# Mutating a minibinder against a galactosyltransferase C-terminal domain-containing protein

The target is a galactosyltransferase C-terminal domain-containing protein, or possibly one domain of it.

Target sequence: MTKHNLADTTFIIPVRIESDDRLRNAITVCSFLLSKFDTNILIKEVNSKPVFENEALPQIKEFLGGDPNIKYFFEKESDNSFFHKTRYFNELLSETNTDVIAAYDIDVLLPVSTYIESQRMCKEDYDLVYPFGFGTQEDQVKWQKKVFASDELVSDFLNGNFDLNVFEGHTQIDRAQWGHAQFFKRRSYIDAGMENENFKAWGPEDEEKHYRFHKLGYKVGRVIDWVYHLEHSRGDDSERTNIYFQDNLKLMEDIRSLSAEELRKYYNTQKYLRKYYSIIFL

Starting binder: MLTEEEEVELLNMAIDEMNALIKDSKLTPKQKKKLSKYYTGPFEVNGKKYQVTLNYATDDDLDELQ

The predicted pose of the binder on its target:
Amino acid sequence: MTKHNLADTTFIIPVRIESDDRLRNAITVCSFLLSKFDTNILIKEVNSKPVFENEALPQIKEFLGGDPNIKYFFEKESDNSFFHKTRYFNELLSETNTDVIAAYDIDVLLPVSTYIESQRMCKEDYDLVYPFGFGTQEDQVKWQKKVFASDELVSDFLNGNFDLNVFEGHTQIDRAQWGHAQFFKRRSYIDAGMENENFKAWGPEDEEKHYRFHKLGYKVGRVIDWVYHLEHSRGDDSERTNIYFQDNLKLMEDIRSLSAEELRKYYNTQKYLRKYYSIIFL
Amino acid sequence: MLTEEEEVELLNMAIDEMNALIKDSKLTPKQKKKLSKYYTGPFEVNGKKYQVTLNYATDDDLDELQ
Repeated sequence: MTKHNLADTTFIIPVRIESDDRLRNAITVCSFLLSKFDTNILIKEVNSKPVFENEALPQIKEFLGGDPNIKYFFEKESDNSFFHKTRYFNELLSETNTDVIAAYDIDVLLPVSTYIESQRMCKEDYDLVYPFGFGTQEDQVKWQKKVFASDELVSDFLNGNFDLNVFEGHTQIDRAQWGHAQFFKRRSYIDAGMENENFKAWGPEDEEKHYRFHKLGYKVGRVIDWVYHLEHSRGDDSERTNIYFQDNLKLMEDIRSLSAEELRKYYNTQKYLRKYYSIIFL
Repeated sequence: MLTEEEEVELLNMAIDEMNALIKDSKLTPKQKKKLSKYYTGPFEVNGKKYQVTLNYATDDDLDELQ
């Protein structure tokens, strides 16, 4: 078994497992990543109980034949909480020590060469790499393969040397958003303001990051290939109708109204960044 | 006393200087890597001098920088 070198990369993955197919996705993706790569995975689960720890980890361990290289964090959700994905990413980021960070959805698979190229690009000149997309229109044409998996297809994938082609014939091509997975140079991710914790619950925090990195002059790149999204039950769709969405849109509008200089100042003053600097009177 | 406005000005000056140094073609890749993780320098605002430190390093990085 030959593992590819992704040791300079840490995957940071917030999760909430609400269904059997989401659980299967988590097991599948973690088993794939840790079978194919020498890499680092940090998981933050926010839920009423630790489903990933109790149900996913034992199955990943059984598949790998040993303890998975996963650092796990659990936060019990409160009755009035929302899934604050931006905060969870930032907490995970603060626990990293590698030069490259993959902000990564648990339902995502990429070709092996895409992970390798994304790490290489971020170690060199790129500040942010989107590990997918086709076409001549970089920002407007991003395509995904939505995978309608089954226990049998997942078993074929995991036991068949992780060949994404086993999913062909069970996919639907659709437009992708700015999410799924992003590879960052760690310094740039922090310098650019990390995740903006003022975006609560879903949307449009991924679009804002793309806008921000371009507006502030960071080097943004893309690996031209497919992203595979393991589909799951409707639960995820019902969570997209959140009470914060209009506030998030207003925040996005406010951000778009700022000059590059004003936007830089906005991010430099955010409380969640203050652990990364000190000022001492001489 | 350091005001919020003065703090932001000092941070912007330090970030700008760090980024300028990282783009300097005279530095080796190793030197640029070290600088991108930890930068410190003196800056002045309103006649007062401050040491501003930008620390993106982890504990492992700090051990390597020794």

Every structure and outcome here is computed by a prediction model, and no binding has been measured.

Round 1. The binder takes K to E at position 33 and Y to W at position 50. K33, on helix 2, forms a salt bridge with target D99, while Y50, on strand 2, lies against target I279, I280 and F281. The pair is predicted to diminish binding sharply, and the model cannot place the binder reliably. A glutamate may repel D99, or tryptophan may be too bulky. The starting design remains the template.

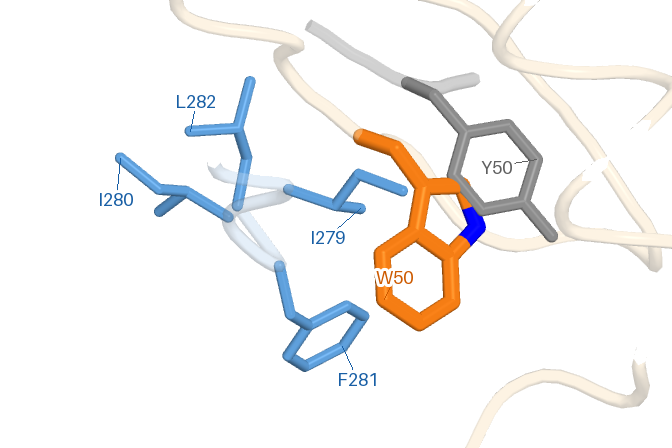
Y to W at position 50 beside target I279 to L282, with the old side chain in gray, the new one in orange and target residues in blue. These views use one predicted model apiece and draw its polar contacts as dashes; only those that persist from model to model count as bonds in the text.

Round 2. Two binder lysines change, K to R at positions 33 and 48. The first pairs with target D99, and the second rests on target F281. By the model, this variant is far less likely to bind, and its placement is uncertain. Both charges are preserved, so side-chain shape may matter at one site or both. The template stands.

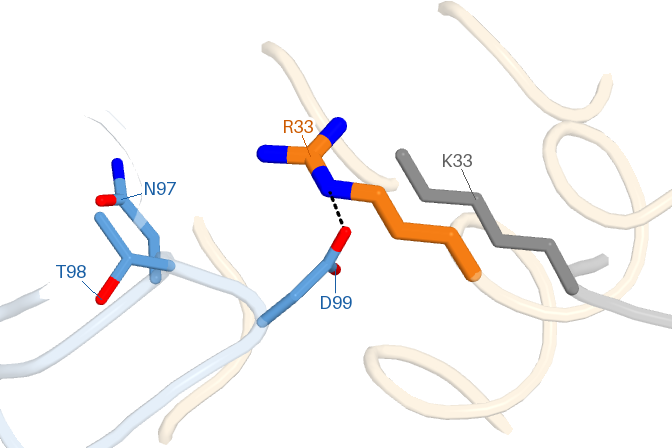
K to R at position 33, with target N97, T98 and D99.

Round 3. Next come L to Y at position 11 and S to Y at position 36. L11, on helix 1, packs against target Y277 and I279, and S36, on helix 2, meets target R187. The combination is computed to be strongly unfavorable, with no dependable docking. Either rigid ring could crowd the interface, and neither is kept.

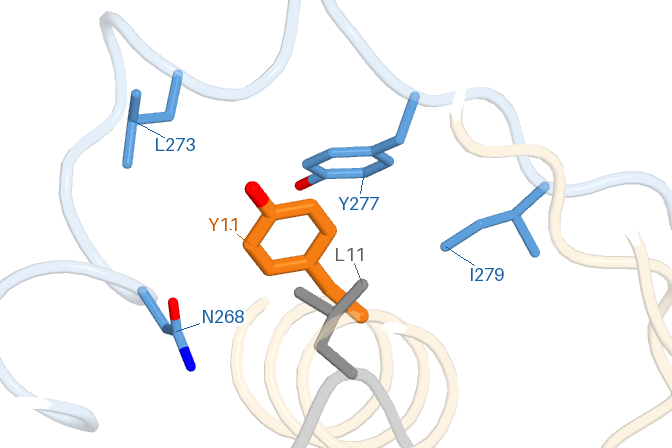
L to Y at position 11, with target N268, L273, Y277 and I279.

Round 4. The mutations are T to S at position 53 and T to D at position 58. T53 makes a main-chain hydrogen bond with target S278, whereas T58, in a loop, only grazes target T96 and N97. Together they are expected to reduce affinity greatly and are dropped. No clear binding mode emerges. Serine favors strands less than threonine does, which could loosen the pairing, though the new charge may equally be responsible.

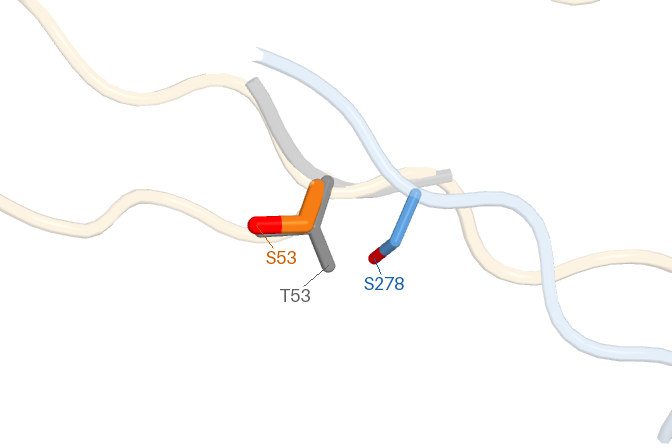
T to S at position 53, overlaid on the template's pose, with target S278.

Round 5. This round combines K to L at position 37 with Q to M at position 51. K37, on helix 2, has no consistent partner, while Q51 bonds backbone to backbone with target I280 and touches target L282. The model predicts a heavily destabilized complex of uncertain geometry. Perhaps one of these sites prefers a polar residue. The template is unchanged.

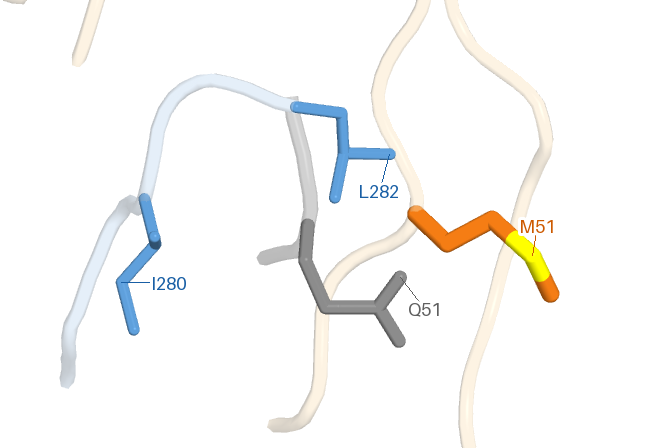
Q to M at position 51, superposed on the template's pose, with target I280 and L282.

Round 6. Two side chains are trimmed, L to A at position 2 and Y to F at position 50. L2, near the binder's N terminus, joins Y50 in covering target I279. Binding is predicted to diminish steeply, and the binder finds no settled position. Reduced burial of I279 or loss of the tyrosine hydroxyl could account for it. Both mutations are discarded.

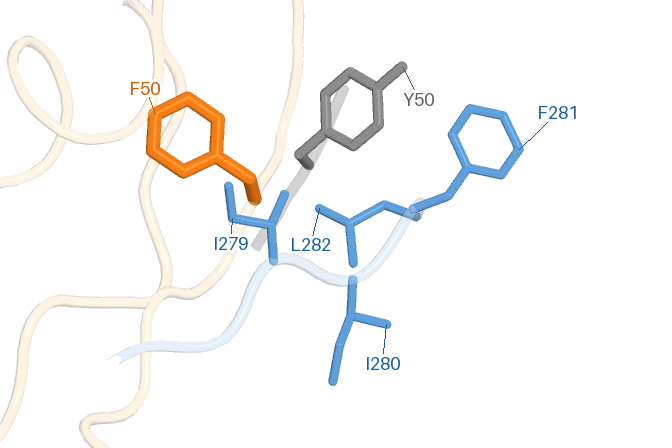
Y to F at position 50, placed on the template's pose, with target I279 to L282.

Round 7. The binder receives L to R at position 11 and Q to E at position 51. L11 sits against target Y277 and I279, and Q51 contacts target I280 and L282. The pair is expected to enhance affinity and gives the new template. R11 still packs on Y277 and now both leans on and hydrogen-bonds to target N268, while E51 keeps the glutamine's contacts. Binder V8 shifts from target T269 to N268, and binder I15 and Y56 gain packing on target D191, although binder I22 and Y56 lose it on target R187 and Y276, respectively. Arginine plausibly suits a site needing a flexible, greasy stem with a polar tip, but E51 may share the credit.

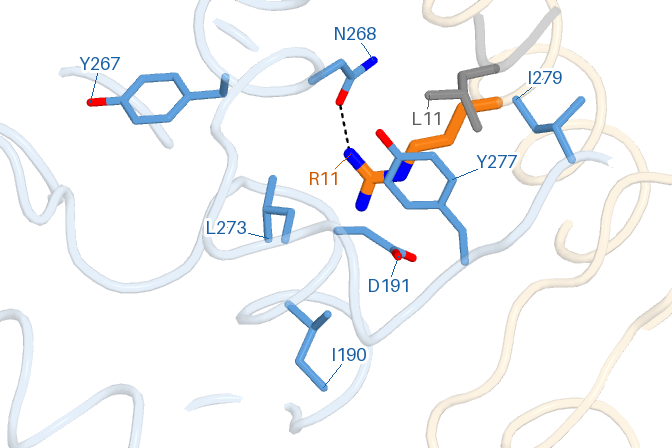
L to R at position 11, among target I190, D191, Y267, N268, L273, Y277 and I279.

Round 8. A single mutation follows, V to A at position 8, where the helix 1 valine presses on target K265 and N268. It is computed to be favorable and joins the template. A8 retains the K265 contact, and its backbone hydrogen-bonds to N268. Binder R11 gains a bond to the backbone of target I190, while binder E4 loses touch with target T269. The smaller side chain probably lets the helix settle more snugly.

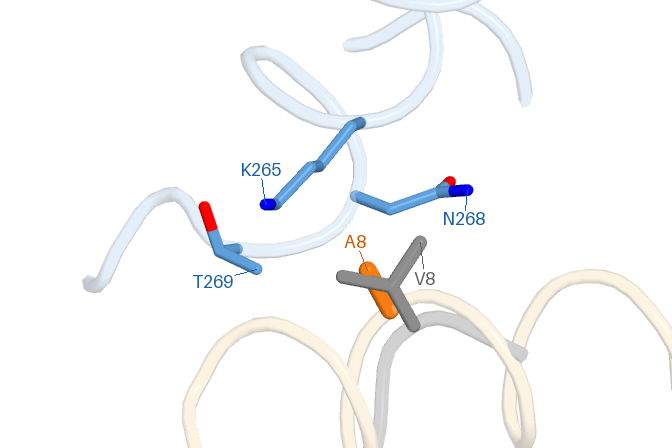
V to A at position 8, with target K265, N268 and T269.

Round 9. Here the mutations are E to R at position 5 and L to A at position 54. E5, on helix 1, forms a salt bridge with target K265, and L54, on strand 2, just brushes target Y276 and Y277. The result is much less likely to bind, by the model, which offers no trustworthy arrangement. Arginine could repel K265, and removing the leucine could weaken the binder's own core. Neither is carried forward.

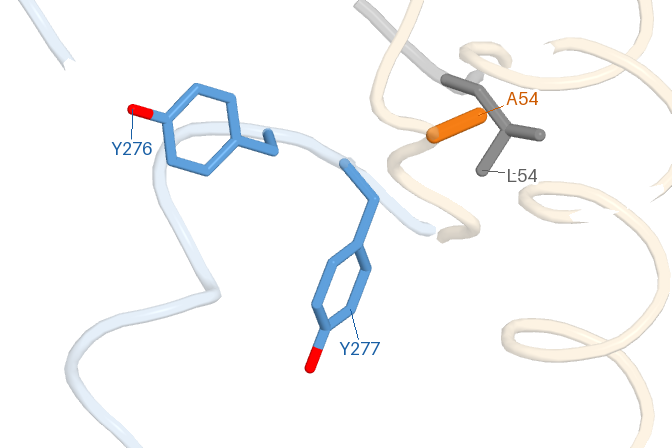
L to A at position 54, overlaid on the template's pose, with target Y276 and Y277.

Round 10. The binder takes R to Y at position 11 and Y to R at position 50. R11 hydrogen-bonds to target N268 and the I190 backbone and rests on target Y277, while Y50 covers target I279 to F281. This exchange is predicted to destabilize the complex severely, leaving the docking unresolved. Tyrosine probably cannot reproduce arginine's bonds, and position 50 now puts a charge on a hydrophobic patch. The template stays.

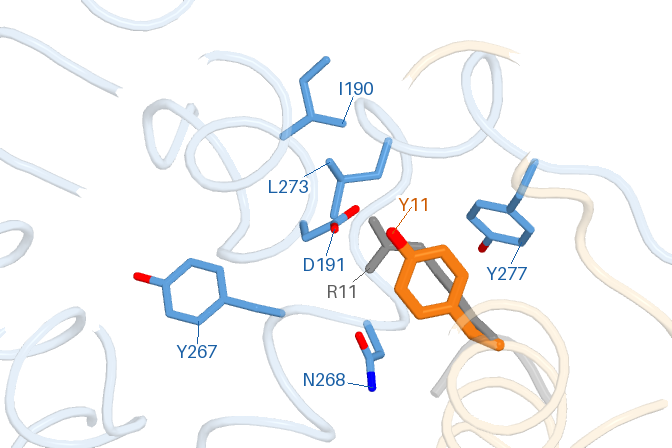
R to Y at position 11, superposed on the template's pose, with target I190, D191, Y267, N268, L273 and Y277.

Round 11. The sole mutation is E to R at position 51, where glutamate pairs through its backbone with target I280 and packs on target L282. A large reduction in affinity is expected, so E51 is retained. R51 makes the same contacts, and the only loss is the hydrogen bond from binder N19 to target R187. The contacts do little to explain this, but a preference for negative charge would fit all the residues tried here.

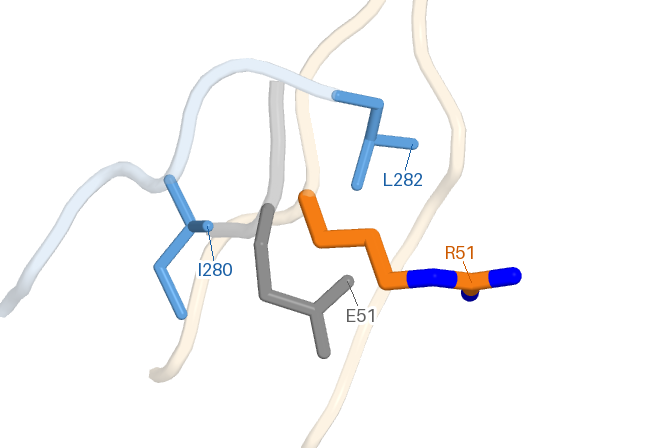
E to R at position 51, with target I280 and L282.

Round 12. This round pairs E to Q at position 7 with V to Y at position 52. E7, on helix 1, forms a salt bridge with target R274, hydrogen-bonds to target Y277 and packs on both Y277 and I279. V52 meets I279 from strand 2. The model finds the pair highly unfavorable and cannot settle on a complex. Glutamine gives up the salt bridge, and tyrosine may overfill the space around I279. Both are set aside.

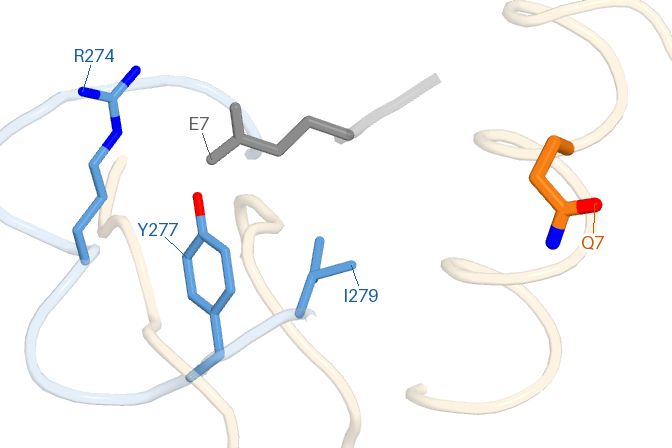
E to Q at position 7, placed on the template's pose, with target R274, Y277 and I279.

Round 13. The mutations are M to R at position 18 and P to T at position 42. M18, on helix 1, lies against target R187, and P42, on strand 1, scarcely reaches target L282. They are predicted to boost binding, and both enter the template. R18 still packs on R187, despite their like charges, and adds a salt bridge to target D191. T42 remains marginal. Binder R11 gains a bond to the D191 backbone and packing on target N268, and binder S36 now hydrogen-bonds to R187. The salt bridge is a plausible cause, though threonine may also suit the strand better than proline.

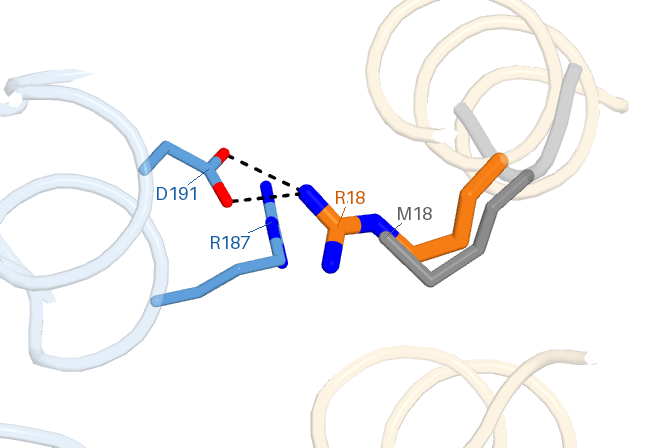
M to R at position 18, with target R187 and D191.

Round 14. The binder takes N to W at position 55, where asparagine on strand 2 makes a main-chain hydrogen bond with target Y276. By the model, binding becomes far less likely, and no convincing pose is found. The large ring may obstruct pairing at this end of the strand. N55 stays.

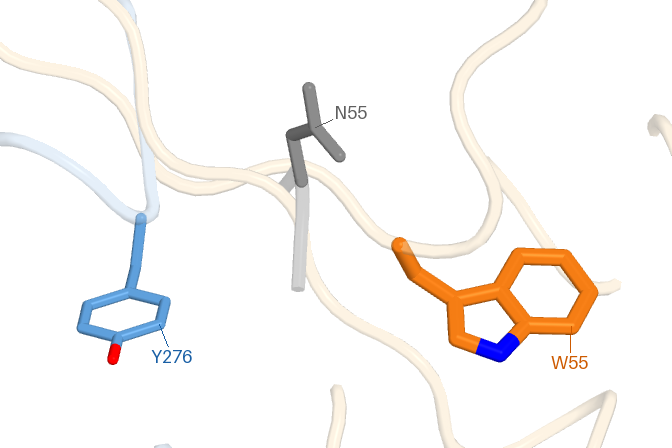
N to W at position 55, overlaid on the template's pose, with target Y276.

The best design is the template from round 13, carrying V to A at position 8, L to R at 11, M to R at 18, P to T at 42 and Q to E at 51. It is predicted to bind far better than the starting design, with a confidently modelled interface.

Final binder: MLTEEEEAELRNMAIDERNALIKDSKLTPKQKKKLSKYYTGTFEVNGKKYEVTLNYATDDDLDELQ

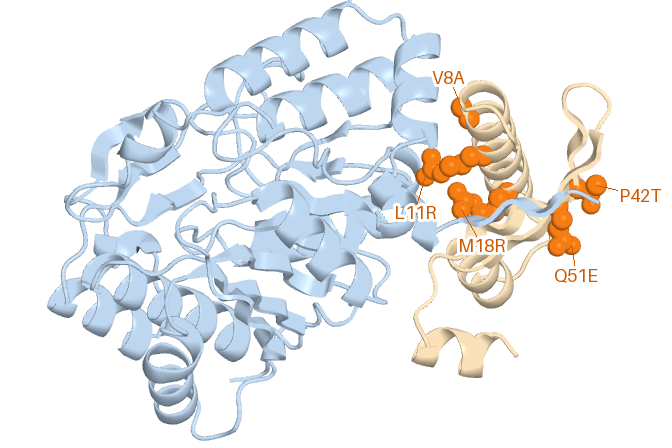
The final complex, with the target in pale blue, the binder in pale orange and the side chains that differ from the start as orange spheres.

The predictions favor a binder strand that pairs with the target's C-terminal stretch, Y276 to L282, through the backbones of K49, E51, T53 and N55. Around it, binder L2, L10, Y50 and V52 give target I279 a hydrophobic cover, and binder Y56 spans target R186 to D191. On helix 1, the model favors a small residue at position 8 and retains acids at 5 and 7, opposite target K265 and R274. The best design also has arginines at 11 and 18, reaching target N268 and D191, and glutamate at 51, although each arrived alongside another mutation.

The clearest things to avoid, by the model, are arginine at binder position 51 and tryptophan at 55. Replacing Y50, placing tyrosine at 11, 36 or 52, and removing the acid at 5 or 7 also look risky, but these were tested only in pairs, so their individual effects remain uncertain.